Engineer: A phenylalanine stands out on a helix at this site of a bacterial nucleotidyltransferase. How does the nanobody meet it?

The target is: MKKTKNGKEIIKILRQNYKVISNTYGVVSIAVFGSYAKNKQKKRSDIDIFVELKEKYKTFDNFMELKFFLEKIVGRKIDLLIKESIREELKSRIFKEAVYV

The starting nanobody is: DVQLVESGGGLVQPGGSLRLSCAASGFTISTYQIGWFRQAPGKEREFIGAIISKYGRDYYAVSEKGRFTISRDNSKNTLYLQMNSLRPEDTAVYYCAAGPEDEGFLTSELEVDYWGQGTLVTVSS

Backbone model:
């Protein structure tokens, strides 16, 4: 029987893989937000994550490869955003609830 | 003013096919990120596919099920979603979505600037 991982477990997995996340995909910072950050996730909830990427890594191919890698290591779908592209009206809520890795 | 109008939804039997259309006005579809999301009853809205127009190139992203194909007709300013081998689990309201223009990629509903009103697809015996 497979349990739904909580936000702390997701953070632990991301920290364990931080060198790959940073070095291979050019991630400067990575944070979990949304239901998993607030421990209100449902069994089928996607995990909300935003990242800052080094400029040369801001390509669609790298973004999608990162998304798929994160999904593989956490075992659940990831809703991935680039931090700088988050809409202004959402920034205050998202950054307040975010848990950085 | 930007408008996205979906059409082509309806009732279809399992195993059937359906092609959805999204007519765009107020912007040129070939210069924007545009795509499809769906929301089944009681579930979160989920990404289906998009055409990402950046850096003078087009990138096509779709869910990895091999059943859905996304395309567009620039002369009609219209986006399409071809759905094959439909299953009851595909029952949902399908939304056309556009954005973002700057940084970011249209793979999250949080990056959407404009939504259509949706078209209902029901897959049922």
């Amino acid at each position: 029987m497979k349990k739904t991982k909580n936000g702390k477990e997701i953070i632990k997995i991301l920290r364990q893989n931080y060198k790959v996340i940073s070095n291979t995909y050019g991630v400067v910072s990575i944070a979990v937000f949304g239901s998993y950050a607030k421990n209100k996730q449902k069994k089928r909830s996607d995990i909300d994550i935003f990242v800052e990427l080094k400029e040369k890594y801001k390509t669609f191919d790298n973004f999608m490869e990162l998304k798929f890698f994160l999904e593989k290591i956490v075992g659940r779908k990831i809703d991935l955003l680039i931090k700088e592209s988050i809409r202004e009206e959402l920034k205050s809520r998202i950054f307040k609830e975010a848990v950085y890795v | 003013d930007v408008q996205l109008v979906e059409s082509g939804g309806g009732l279809v039997q399992p195993g059937g096919s359906l092609r959805l259309s999204c007519a765009a006005s107020g912007f040129t579809i070939s210069t924007y990120q545009i795509g499809w999301f769906r929301q089944a009853p009681g579930k979160e809205r989920e990404f289906i596919g998009a055409i990402i127009s950046k850096y003078g190139r087009d990138y096509y992203a779709v869910s990895e099920k091999g059943r859905f194909t996304i395309s567009r007709d620039n002369s009609k300013n219209t986006l399409y979603l071809q759905m094959n081998s439909l299953r009851p689990e595909d029952t949902a309201v399908y939304y056309c979505a556009a954005g973002p223009e700057d940084e970011g990629f249209l793979t999250s509903e949080l990056e959407v600037d404009y939504w259509g009103q949706g078209t209902l697809v029901t897959v049922s015996s």

Analyst: That is target F60, touched by binder I52, Y59, A61 and F105. The binder's CDR3 loop also reaches the target's strand from D79 to I82 and the residues just beyond. Numbering runs sequentially along each chain, with no antibody scheme. All structures and binding changes here are computed, and none is confirmed by measurement.

Engineer: What do E103→L and S108→Y do together in CDR3?

Analyst: Computed binding goes down. Leucine removes a charge near the acidic target residues E55 and E84, but also a salt bridge to target K58. Tyrosine replaces a small serine that hydrogen-bonds to target D79 and touches L81. The design cannot be placed reliably, and either replacement could be responsible.

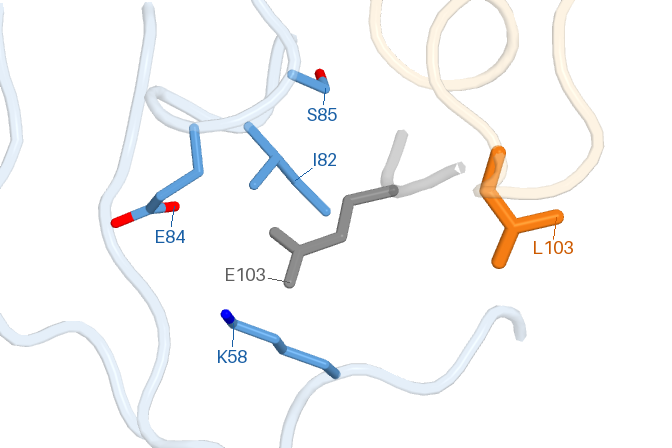
E103→L is laid onto the parent's pose, with the old side chain gray, the new one orange, and target K58, I82, E84 and S85 blue. Here and below, any dashes link polar atoms that lie close in one sampled model; the discussion ignores those that don't recur across predictions.

Engineer: And E111→D with V112→T, further along that loop?

Analyst: This design ranks worse. In the parent, E111 rests against target L81 and hydrogen-bonds to S85, while V112 grazes target R87. A shorter acid or a more polar neighbour might disturb this stretch, but the new pose is uncertain.

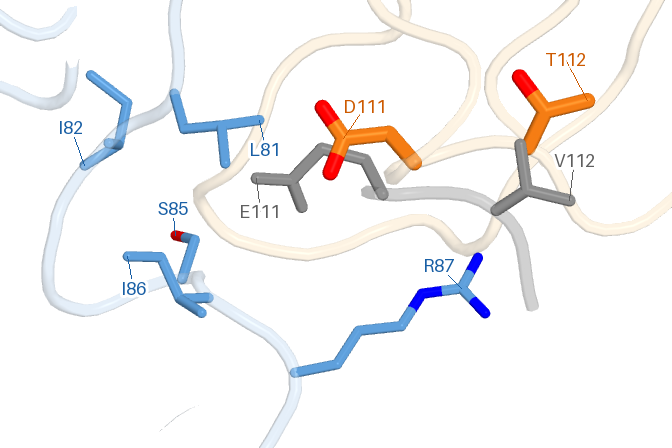
E111→D and V112→T are shown with target L81, S85 and R87.

Engineer: What about E101→A with V112→I, also in CDR3?

Analyst: The pair is predicted to bind more tightly and becomes the parent. Position 101 has no steady target contact either way, and isoleucine only grazes target R87, as valine does. Elsewhere, binder L110 gains a backbone hydrogen bond with R87, and binder E103 and E111 settle against target S85. Binder K43 is no longer near the like charge of target R44, though binder I52 loses target F60. The loop may sit better, but neither replacement can take the credit alone.

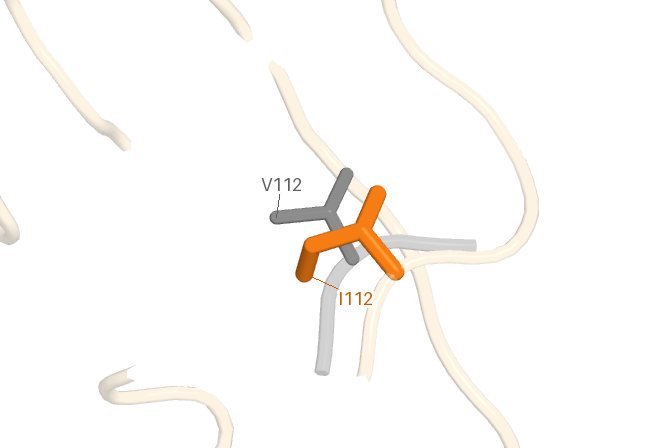
V112→I is shown with no target residue close enough to draw.

Engineer: How does E111→D fare alone on this parent?

Analyst: It ranks far worse, with no dependable pose. Glutamate lies against target L81 and S85 and hydrogen-bonds to the latter. Aspartate keeps the charge but is one carbon shorter, which suggests that reach matters here.

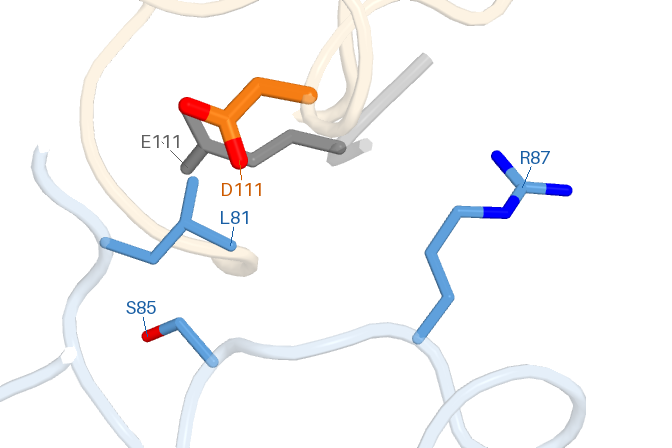
E111→D appears beside target L81, S85 and R87.

Engineer: What does G56→N do in CDR2?

Analyst: Computed binding is about unchanged, so the parent stays. Neither glycine nor asparagine steadily touches the target, and there seems to be room for a side chain.

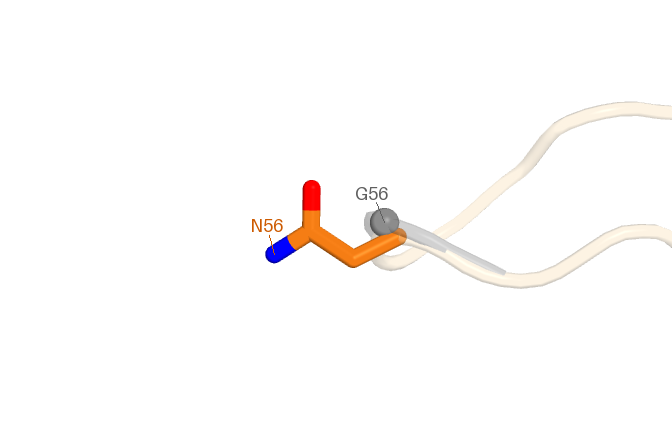
G56→N is shown without any target residue in drawing range.

Engineer: And next door, Y55→R?

Analyst: It ranks about level with the parent and is not kept. Tyrosine's hydrogen bond to target E55 becomes a salt bridge from arginine, apparently an even trade of polar contacts.

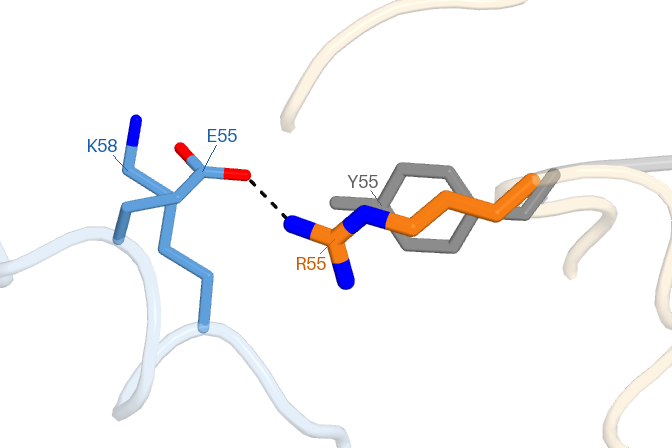
Y55→R appears with target E55 and K58.

Engineer: What happens with S108→R in CDR3?

Analyst: Computed binding drops sharply. Serine hydrogen-bonds to target D79 while sitting against L81. Arginine could in principle pair with that aspartate, but no reliable pose emerges, so its length may be too much for the space.

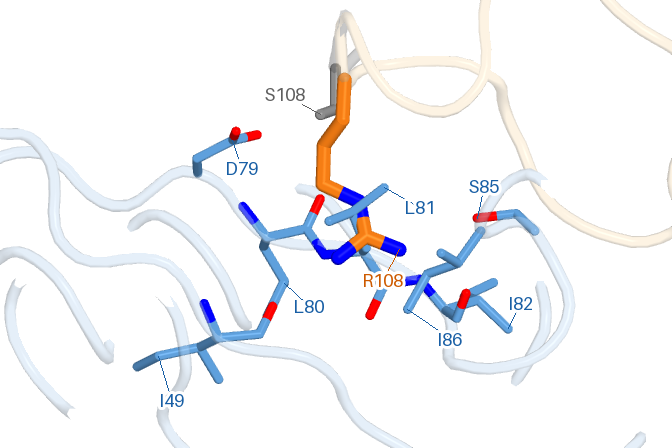
S108→R is laid onto the parent's pose near target D79, L80, L81 and I82.

Engineer: And P100→R, earlier in that loop?

Analyst: This design is superior by the score and becomes the parent. Neither proline nor arginine holds a steady target contact here, so the contacts do not explain the gain. Removing proline's backbone restraint is one possible cause.

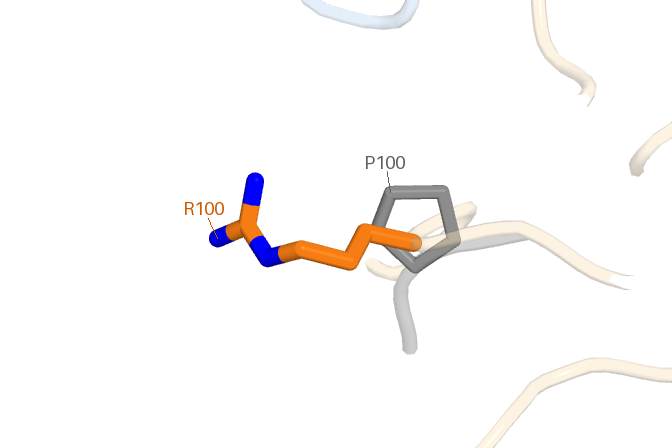
P100→R is shown with no target residue near enough to draw.

Engineer: How about S108→F?

Analyst: It is predicted to bind much more weakly, and its placement is unresolved. Phenylalanine might suit target L81, but it has no hydroxyl for target D79. As with arginine, bulk beside the strand is a plausible problem.

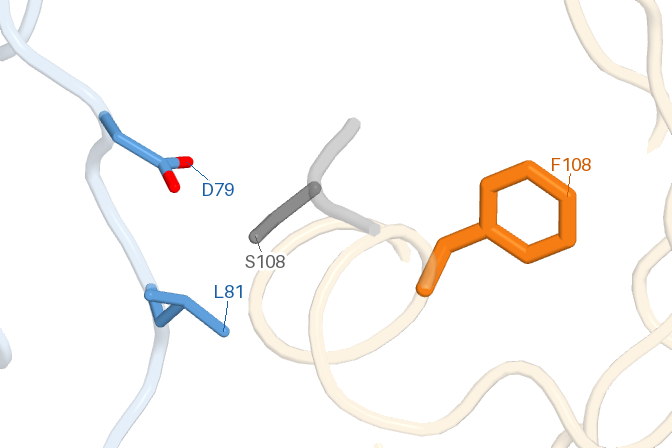
S108→F is overlaid on the parent's pose with target D79 and L81.

Engineer: What does F105→P do in the middle of CDR3?

Analyst: The design ranks far worse. The parent's ring nestles among target T59, F60, F63 and I82, a largely hydrophobic patch. Proline cannot cover that surface and also constrains the backbone. Without a trustworthy pose, either effect could be the cause.

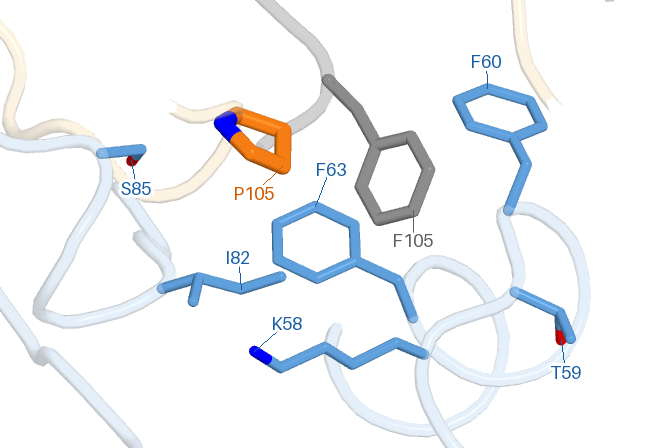
F105→P is laid onto the parent's pose among target T59, F60, F63 and I82.

Engineer: And L110→F in the same loop?

Analyst: It is about equal by the score, so leucine stays. Both residues touch target F33 and L81 and keep the backbone hydrogen bond to R87. Phenylalanine trades target L90 for D48 and I94, suggesting that this patch accepts either hydrophobic shape.

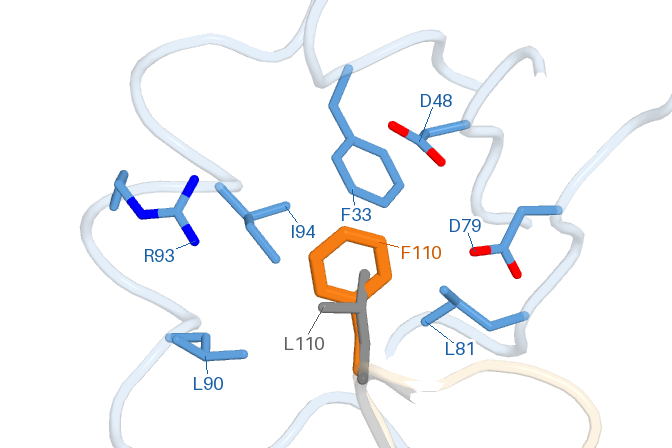
L110→F is shown with target F33, D48, L81, L90 and I94.

Engineer: What about F105→L?

Analyst: Computed binding falls steeply, and the pose is uncertain. Leucine is hydrophobic and lacks proline's backbone restriction, so greasiness alone seems insufficient. The patch around target F60 and F63 probably favors a broad aromatic ring.

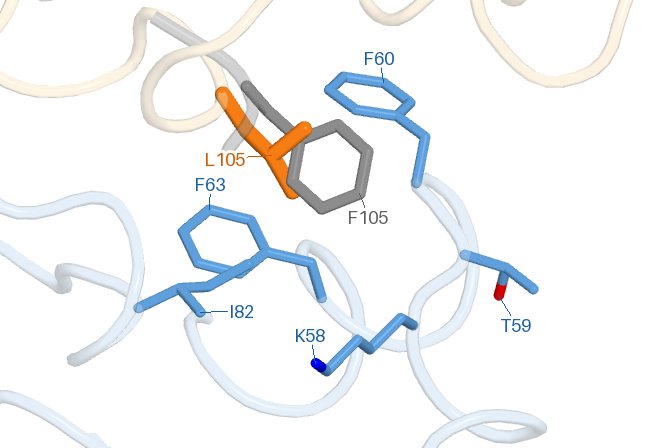
F105→L appears among target T59, F60, F63 and I82.

Engineer: How does S108→R fare now that the parent carries R100?

Analyst: It again ranks far worse and cannot be placed reliably. Serine's compact fit against target D79 and L81 appears to matter in this parent too.

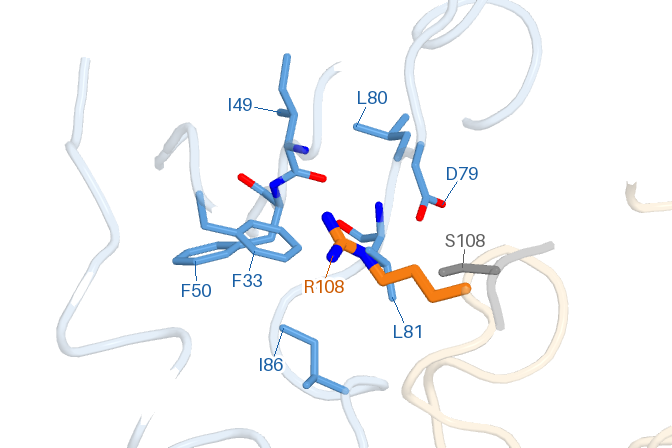
S108→R is overlaid on the parent's pose with target F33, D79, L80 and L81.

Engineer: And I112→E, late in CDR3?

Analyst: That design is far inferior by the score. Isoleucine only brushes target R87, and although glutamate could pair with it, no convincing pose results. So light a contact hardly explains the loss. A hydrophobic side chain may support the loop, or the acid may be repelled by target E89.

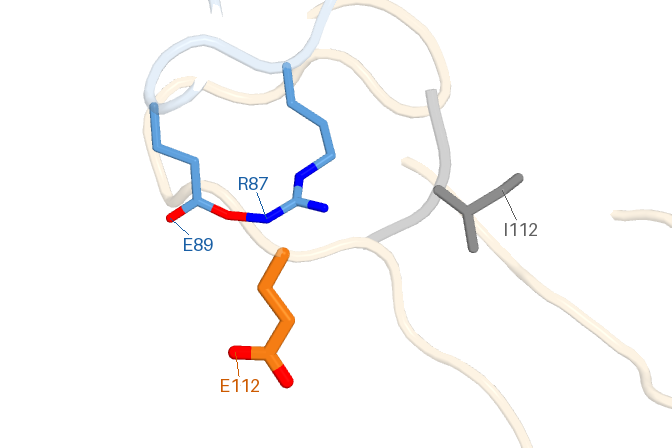
I112→E is laid onto the parent's pose beside target R87 and E89.

Engineer: What does D58→T do in CDR2?

Analyst: Computed binding goes up greatly, making this the parent. Neither residue steadily touches the target, so the effect is probably indirect. Binder R100 gains a salt bridge to target E89, and binder A101 meets target S85. Meanwhile, binder A61, T107 and L110 lose contact with target F60, F63 and L90 respectively. The nanobody seems to shift, though these exchanges do not clearly explain so large a gain.

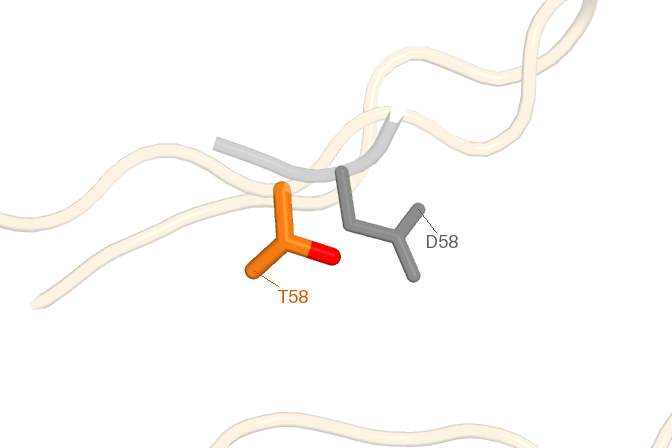
D58→T is shown with no target residue in drawing range.

Engineer: And Q33→N in CDR1?

Analyst: It ranks better and is carried forward. Neither amide has a steady target contact, but binder K54 now forms a salt bridge with target E55, while also nearing the like charge of target K58. The shorter side chain may let CDR2 settle differently.

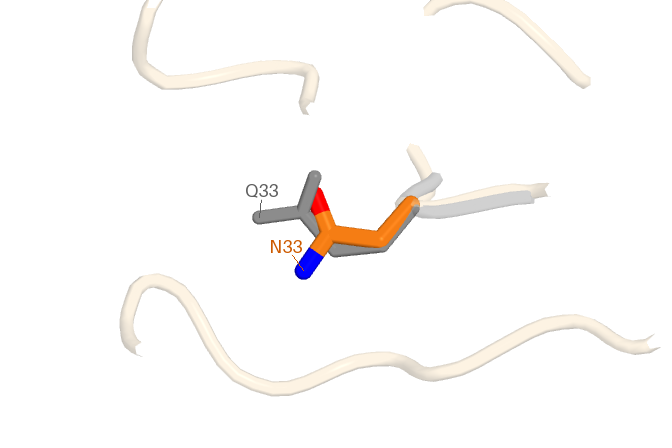
Q33→N appears without any target residue close enough to draw.

Engineer: What about Y59→R in CDR2?

Analyst: It is predicted to bind far more weakly. Arginine still touches target F60, but a flexible, charged chain may support it less well than tyrosine's ring. Binder R100 also loses its salt bridge to target E89, and the separation of binder K54 from target K58 apparently does not compensate.

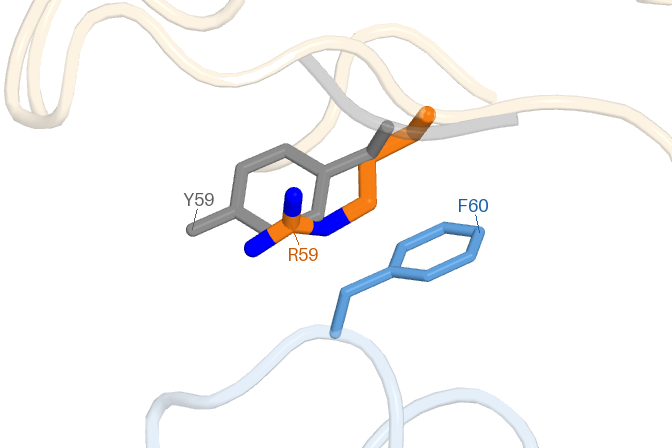
Y59→R is shown beside target F60.

Engineer: Which design comes out best overall?

Analyst: The one carrying Q33→N, D58→T, P100→R, E101→A and V112→I. It ranks far better than the start, and its interface is predicted with confidence.

Its sequence is: DVQLVESGGGLVQPGGSLRLSCAASGFTISTYNIGWFRQAPGKEREFIGAIISKYGRTYYAVSEKGRFTISRDNSKNTLYLQMNSLRPEDTAVYYCAAGRADEGFLTSELEIDYWGQGTLVTVSS

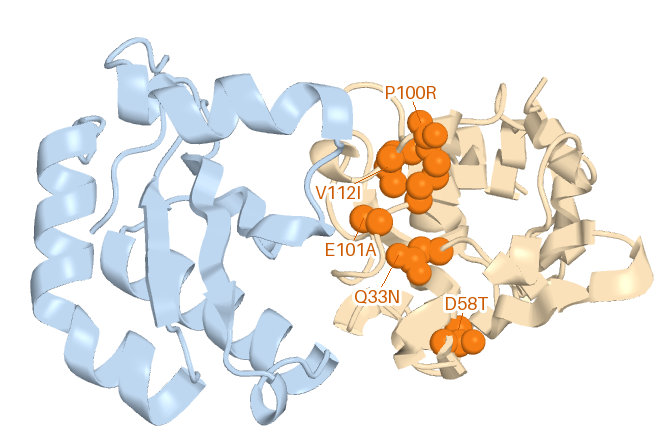
The whole complex shows the target in pale blue and the binder in pale orange, with side chains that differ from the start as orange spheres.

Engineer: So what does this target want from a binder?

Analyst: The predictions favor aromatic rings at binder 105 and 59 against target F60, with F105 also covering target T59, F63 and I82. Along the strand, they favor a small serine at binder 108 for target D79, leucine or phenylalanine at 110 for target F33 and L81, and glutamate's full reach at 111 for target S85. Salt bridges from binder K54 and R100 to target E55 and E89 accompany that core.

The predicted gains come from positions with little or no direct contact when replaced, so the residues supporting the loops deserve attention. The things to avoid are bulk at binder 108, loss of the ring at 105 or 59, a shorter acid at 111 and glutamate at 112.